Client: The target is a bacterial polyhydroxyalkanoic acid synthase: MNKPLTVTIPHQLGREEAKRRLVTGIGQARGYLETVASRIEEQWTGDRLDFHLVALAQAVSGRIDVLDDRVEMEVQLPWALGLLANKIKDRVQRQGTLMLEKKS

The starting nanobody is: QVQLVETGGGLVQPGGSLRLSCTASGFTSTIPFDYWVRQAPGKGLEWLSEIFLLFALISYADSVKGRFTISRDNAKNTLYLQMNSLQPDDTAVYFCAKLEVSLDEEPELSDYWGQGTQVTVSS

Predicted starting complex, target first:
Amino acid sequence: MNKPLTVTIPHQLGREEAKRRLVTGIGQARGYLETVASRIEEQWTGDRLDFHLVALAQAVSGRIDVLDDRVEMEVQLPWALGLLANKIKDRVQRQGTLMLEKKS
Amino acid sequence: QVQLVETGGGLVQPGGSLRLSCTASGFTSTIPFDYWVRQAPGKGLEWLSEIFLLFALISYADSVKGRFTISRDNAKNTLYLQMNSLQPDDTAVYFCAKLEVSLDEEPELSDYWGQGTQVTVSS
């Protein structure tokens, strides 16, 4: 089993505002994915999101934990995406940092 | 046979808008990573925008942020670049590109490019 992709995104929003922004961003991502996905499952348990999707013959699963000063994300990538892992991590880190900036 | 075809280029006055389209066909990969680049006369390639569909990750170069919007119609396998507030410095040949992952014994990345479409911003 491949090592999961891990991303940590610091923030200064507090848990509630960070979660609110994540819910919005996930909703936007879901709109995009519904055109290609055969299965999308997401479930919040408190401040943890567990997700699983099957799209374009690839299964991706993971979790997002919303904490008071950071968001922690763990994604199990299909082995076919292994060559893209660093590219994915860099993009997720950058986009998450912008989403969670205090001045917005 | 894999093919990327750009359309929508042309002549436009400063401040104007254009929408570029890039239609993909013949690809067997299920992992689309699409991007736009441009090449101004006598210059090197400049990356403009990318979309990583499976993760809905969208990025822009600082030079076009706020003016250009990348989007994708997955049903038509078509990538778009909406370009607003165009300036003479945006004059270039615009290319769409697609990154594909080989699933052979040794996985590797391959870039595919269209032939480009000319955008000219002039009075």
């Amino acid at each position: 089993m491949n090592k999961p992709l891990t991303v940590t995104i610091p923030h200064q929003l507090g848990r509630e505002e960070a979660k609110r922004r994540l819910v919005t961003g996930i909703g936007q991502a879901r709109g995009y994915l519904e055109t290609v996905a055969s299965r999308i499952e997401e479930q919040w348990t408190g401040d943890r999101l567990d997700f699983h999707l099957v799209a374009l013959a690839q299964a991706v699963s993971g979790r997002i934990d919303v904490l008071d000063d950071r968001v922690e994300m763990e994604v199990q990538l299909p082995w076919a995406l292994g060559l893209l892992a660093n590219k994915i991590k860099d993009r997720v880190q950058r986009q998450g940092t912008l989403m969670l900036e205090k001045k917005s | 046979q894999v093919q990327l075809v750009e359309t929508g280029g042309g002549l436009v006055q400063p401040g104007g808008s254009l929408r570029l389209s890039c239609t993909a066909s013949g690809f067997t990969s299920t992992i689309p990573f699409d991007y736009w680049v441009r090449q101004a006369p006598g210059k090197g390639l400049e990356w403009l925008s990318e979309i990583f569909l499976l993760f809905a990750l969208i990025s822009y170069a600082d030079s076009v942020k706020g003016r250009f919007t990348i989007s994708r119609d997955n049903a038509k396998n078509t990538l778009y670049l909406q370009m607003n507030s165009l300036q003479p410095d945006d004059t270039a040949v615009y290319f769409c590109a697609k990154l594909e992952v080989s699933l052979d014994e040794e996985p590797e990345l391959s870039d595919y490019w269209g032939q480009g479409t000319q955008v000219t911003v002039s009075s």

Where do they meet?

Consultant: On a largely helical, hydrophobic surface. The binder's CDR2 covers target Y32, V36, V60 and I88, with a salt bridge to target R91. CDR1 sits alongside, and CDR3 lies against target W79, L83 and L84. All structures and outcomes here are computed, not measured. Each design is compared with the template, the best one so far.

Client: Does I51->R do anything to binding?

Consultant: Yes, it weakens predicted binding. In CDR2, I51 rests against target Y32, while the arginine design has no reliable placement. A long, charged side chain probably suits that aromatic contact poorly.

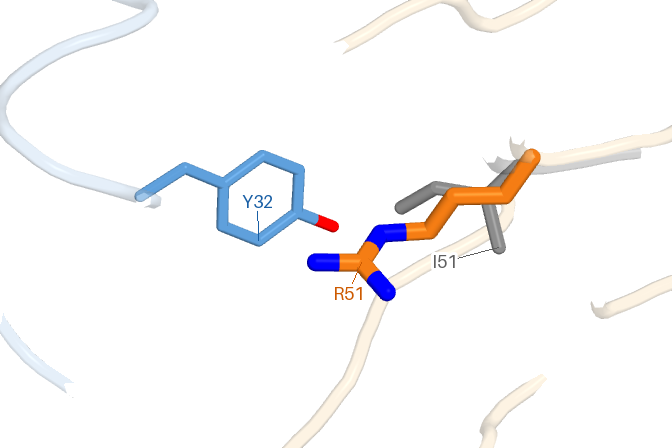
I51->R is overlaid on the template's pose beside target Y32, with the old side chain gray, the new one orange and the target blue. Here and below, any dashes link polar atoms that lie close in one sampled model; the discussion ignores those that don't recur across predictions.

Client: Claim: L54->M makes a better binder. Agree or disagree?

Consultant: Disagree; it is predicted to be about equal. This CDR2 leucine touches target A55. Methionine also reaches target Q58, V60 and L81, but the wider reach brings no clear benefit.

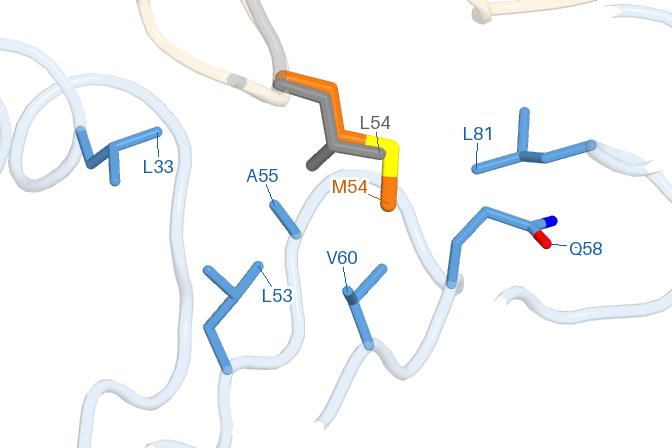
L54->M is shown with target A55, Q58, V60 and L81.

Client: Would adopting T30->G, L53->S and F55->L improve our hit?

Consultant: No, it is a predicted setback. In the template, T30 grazes target L56, binder L53 meets target V36, and F55 sits among target V60, L77, L81 and I88. The new pose is uncertain. Serine may sacrifice hydrophobic contact, but that mutation is not isolated.

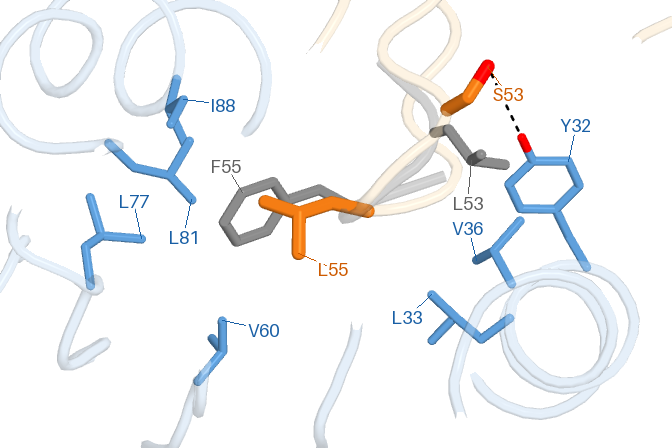
F55->L and L53->S are shown with target Y32, V36, V60 and I88.

Client: Does F55->L alone affect binding?

Consultant: Yes, it greatly strengthens predicted binding, and this becomes the template. Leucine only brushes target V60, I88 and their neighbors, where phenylalanine makes fuller contact. Meanwhile, binder I31 moves from target L81 to A55 and L56, and binder F33 gains target L84. The smaller side chain may let the loops settle better.

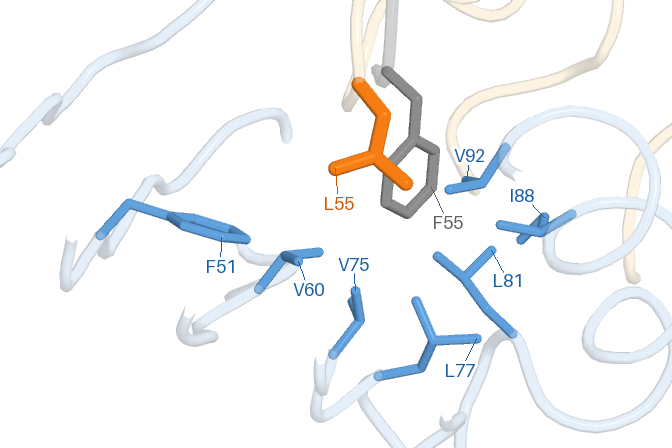
F55->L is shown with target V60, L77, L81 and I88.

Client: Claim: L54->M improves this template. Agree?

Consultant: Disagree; it is predicted to bind worse. Leucine here touches target V60, and methionine adds A55 and Q58. However, binder A56 loses its backbone hydrogen bond to target Q95, and binder I31 loses target A55, which may outweigh the gain.

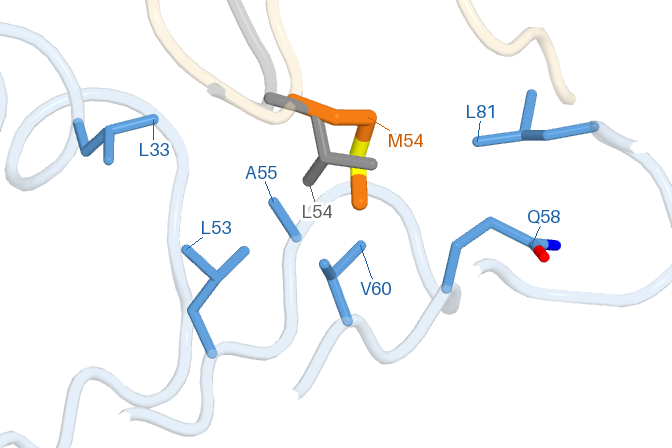
L54->M is shown among target A55, Q58 and V60.

Client: Would switching to I31->M, F33->Q and L55->W help?

Consultant: No, it is a large predicted setback, with no dependable pose. In the template's CDR1, I31 touches target A55 and L56, while F33 spans target L84, K87, I88 and R91. Losing that ring or crowding position 55 could each hurt.

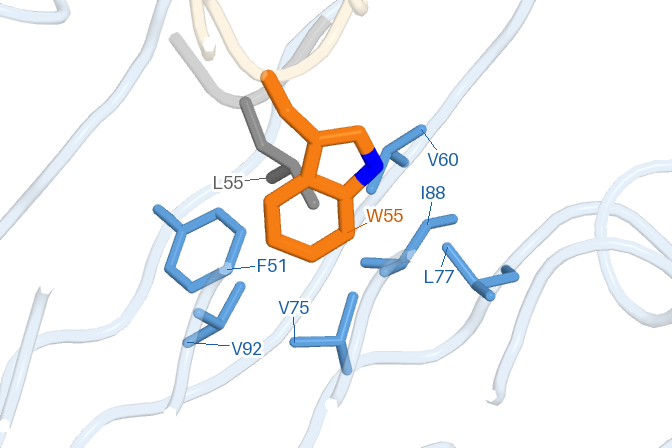
L55->W is shown with target F51, V60, I88 and V92.

Client: Does T30->G alone change anything?

Consultant: Yes, it weakens modelled binding. In this template, CDR1's T30 leans on target L81, whereas glycine holds no lasting contact. Binder I31 also trades target A55 for Q58. Threonine's packing seems useful here.

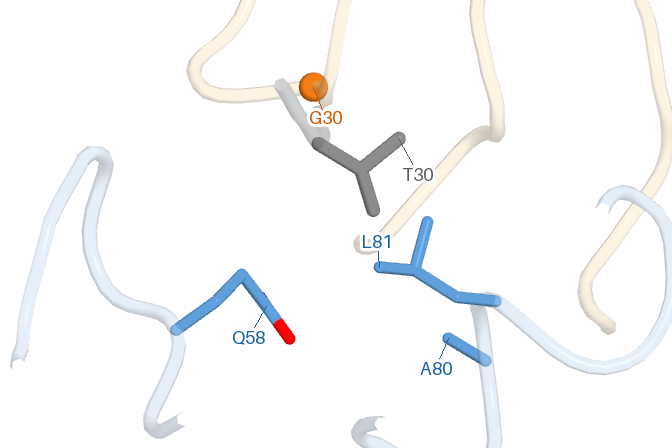
T30->G is shown with target Q58, A80 and L81.

Client: Claim: V101->N beats the template. Agree?

Consultant: Disagree; it is expected to bind worse. In CDR3, V101 contacts target L81, L83 and L84. Asparagine keeps only L83, adding a hydrogen bond to its backbone. That bond apparently cannot repay the lost packing against a leucine patch.

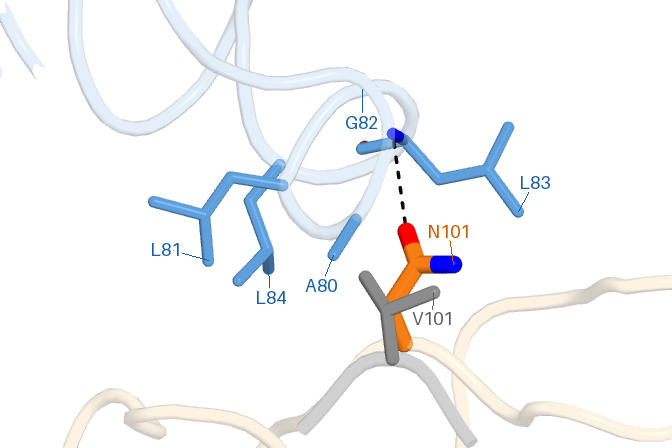
V101->N is shown with target L81, L83 and L84.

Client: Would L54->K improve our hit?

Consultant: No, it is a major predicted setback. Leucine sits against target V60, and the lysine design cannot be placed with confidence. Burying a charge among mostly nonpolar residues is probably costly.

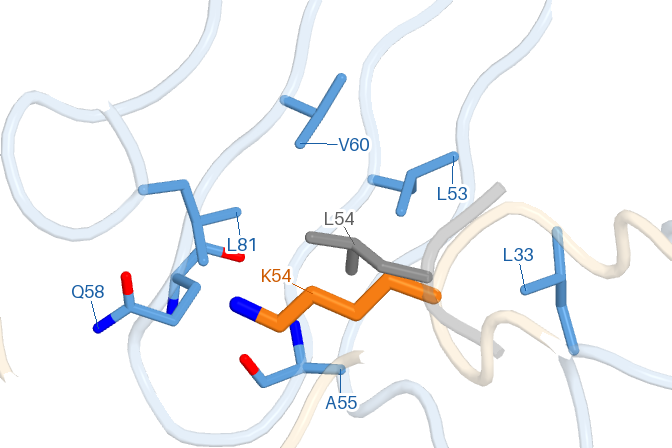
L54->K is overlaid on the template's pose near target A55, V60 and L81.

Client: Do P32->S, L54->M and S59->G together affect binding?

Consultant: Yes, they strengthen predicted binding, and all three enter the template. Position 54 exchanges target V60 for A55, L56, Q58 and L81, while binder L55 settles against target V60 and I88. Position 32 has no stable contact either way, and position 59 loses a faint touch on target R91. Since methionine alone does not help, the other mutations may reshape the loops, though their shares are unknown.

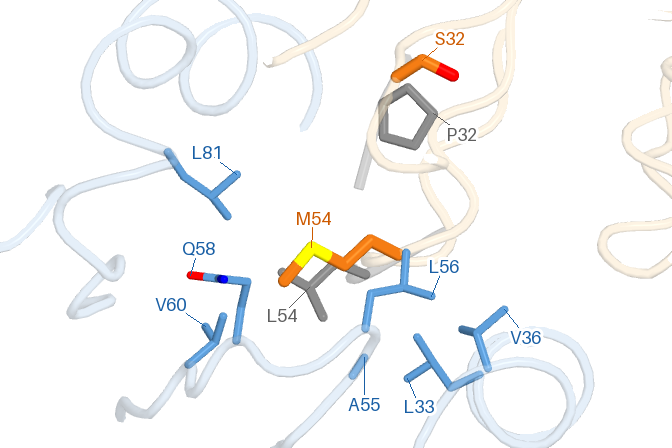
L54->M and P32->S are shown with target A55, L56, Q58 and L81.

Client: Claim: E105->D is a better binder. Agree?

Consultant: Disagree; the prediction is about equal. Either acidic side chain at this CDR3 position only skims target W79, so its length seems to matter little.

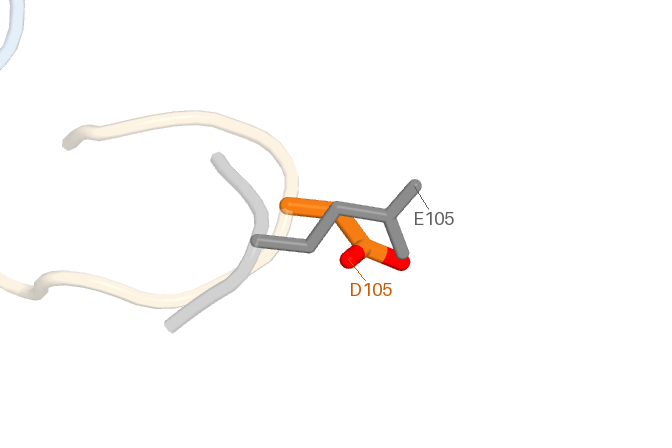
E105->D is shown with no target residue close enough to draw.

Client: Would F52->P, M54->F and A56->M be an upgrade?

Consultant: No, they are a severe predicted setback, leaving the pose unresolved. In the template, F52 contacts target L84 and I88, M54 lies by target Q58 and L81, and A56 tucks against target A29 and L33. Proline could distort CDR2, and the larger residues could crowd it.

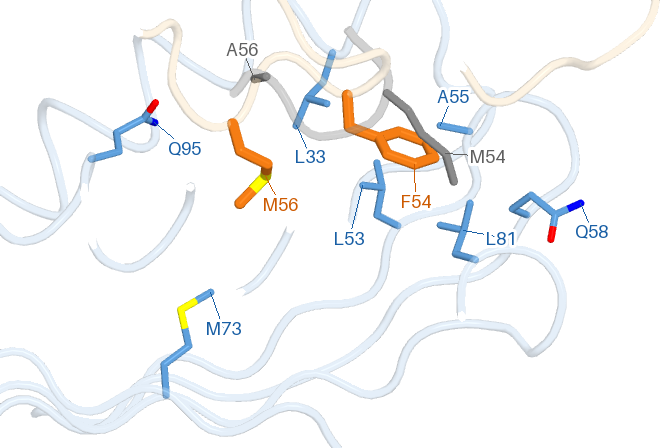
M54->F and A56->M are overlaid on the template's pose near target L33, Q58, L81 and Q95.

Client: Does L57->I do anything?

Consultant: Not really; it is predicted to be neutral, so leucine stays. Isoleucine keeps this CDR2 position's contact with target V92 and adds R91, while binder M54 loses target L56. Either hydrophobic shape seems acceptable.

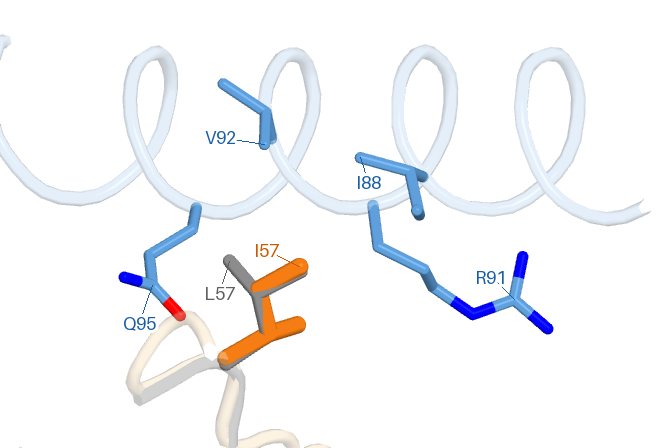
L57->I is shown with target I88, R91, V92 and Q95.

Client: Claim: L55->F, L99->M and E108->M improve on the template. Agree?

Consultant: Disagree; computed binding is worse. Phenylalanine adds target L77 and L81 to leucine's contacts. In CDR3, M99 loosens the hold on target L84 and K87, and position 108 stays at the fringe of target L83. This design cannot separate their effects.

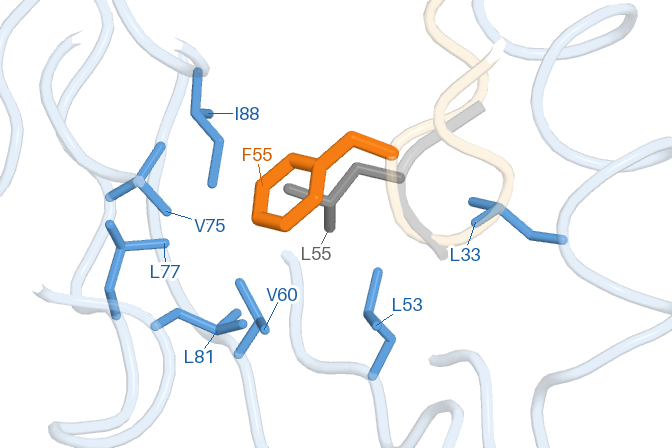
L55->F is shown with target V60, L77, L81 and I88.

Client: Would L55->F alone improve our hit?

Consultant: No, it is a predicted setback. The ring keeps target V60 and I88 and adds L77, but binder M54 loses target L56. Bulk here may displace neighboring residues, so more contact need not mean a better fit.

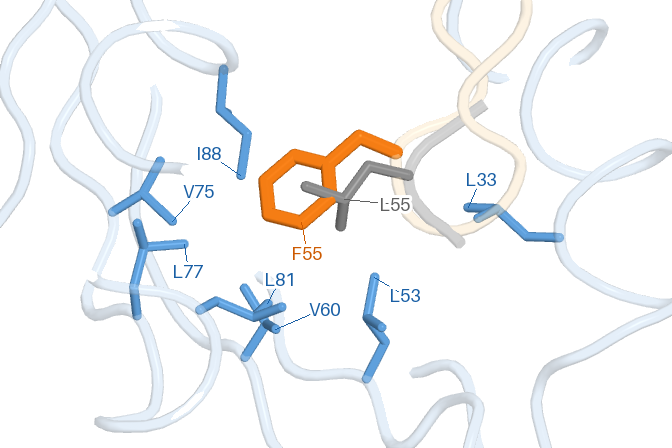
L55->F is shown among target V60, L77 and I88.

Client: Do E50->Y, L53->N and L55->W affect binding?

Consultant: Yes, they sharply weaken predicted binding, and no trustworthy pose emerges. Tyrosine cannot keep E50's salt bridge to target R91, asparagine replaces a leucine lying on target Y32 and V36, and tryptophan may crowd target V60 and I88. Any could contribute.

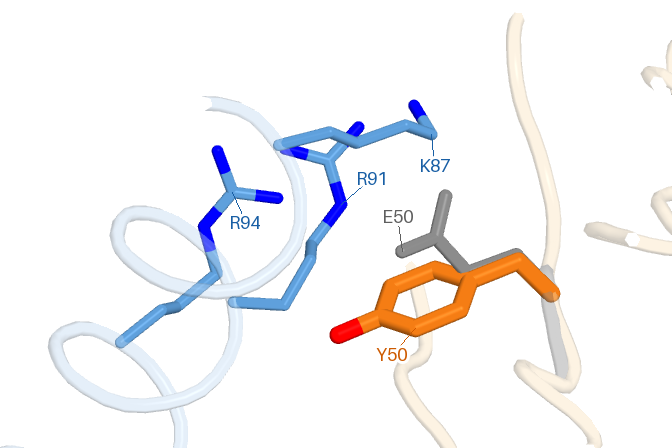
E50->Y is overlaid on the template's pose near target K87, R91 and R94.

Client: Claim: L53->P makes a better binder. Agree?

Consultant: Disagree; it is predicted to bind far worse. Binder L53 presses against target Y32 and V36, whereas proline merely grazes target L33 and V36. Binder F33 also loses target R91, and binder M54 loses target L56. Proline probably both removes packing and strains the loop.

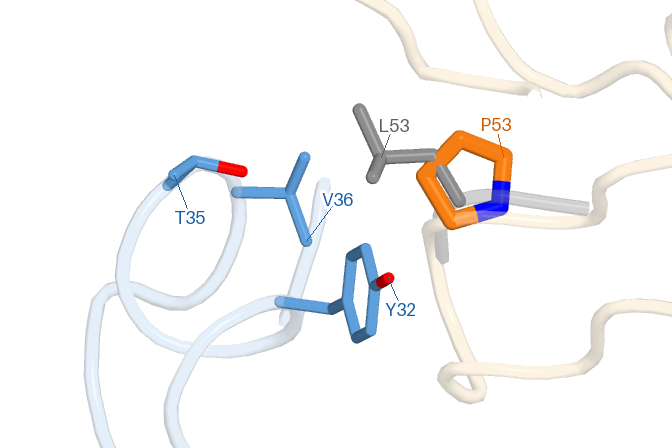
L53->P is shown with target Y32, T35 and V36.

Client: Would T30->G improve the current template?

Consultant: Yes, it is a predicted improvement, and it is kept. Both residues only brush target L56, while binder I51 regains its contact with target Y32. Unlike in the earlier template, threonine has no packing on target L81 to lose, so glycine's flexibility may now pay off.

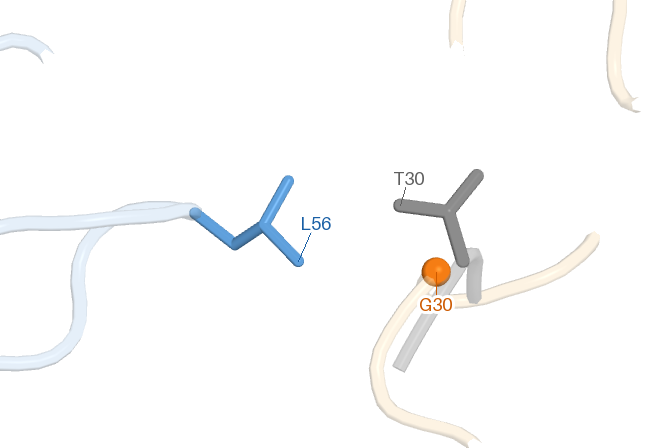
T30->G is shown with target L56.

Client: Which design ranks best overall?

Consultant: The one carrying T30->G, P32->S, L54->M, F55->L and S59->G. It has a confidently modelled interface and is predicted to bind far better than the start: QVQLVETGGGLVQPGGSLRLSCTASGFTSGISFDYWVRQAPGKGLEWLSEIFLMLALIGYADSVKGRFTISRDNAKNTLYLQMNSLQPDDTAVYFCAKLEVSLDEEPELSDYWGQGTQVTVSS

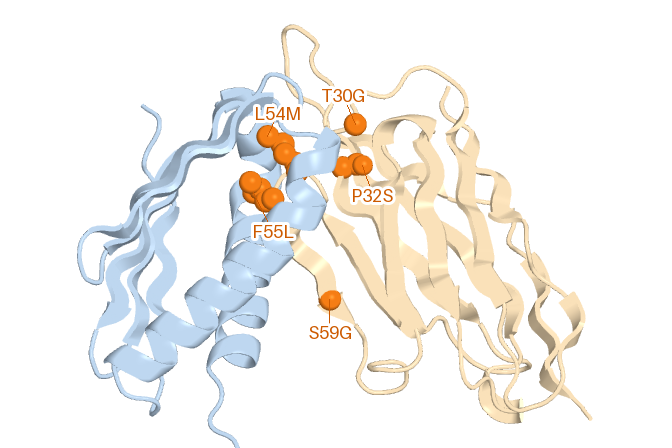
The whole final complex shows the target pale blue, the binder pale orange and the side chains that differ from the start as orange spheres.

Client: What does this target want from a binder?

Consultant: The predictions favor a hydrophobic CDR2, with I51 and L53 against target Y32, F52 on target L84 and I88, and leucine or isoleucine at 57. The clearest preference is for leucine over phenylalanine at 55, beside target V60 and I88.

Around that core, the best model keeps binder E50 paired with target R91, and backbone hydrogen bonds from binder A56 and I58 to target Q95. Binder F33, L99, V101 and L109 supply nonpolar cover for target L84.

Glycine at 30 and methionine at 54 depend on context, and appear favorable only alongside the other retained mutations. The predictions argue against positive charge at 51 or 54, proline at 53, aromatic bulk at 55 and asparagine at 101.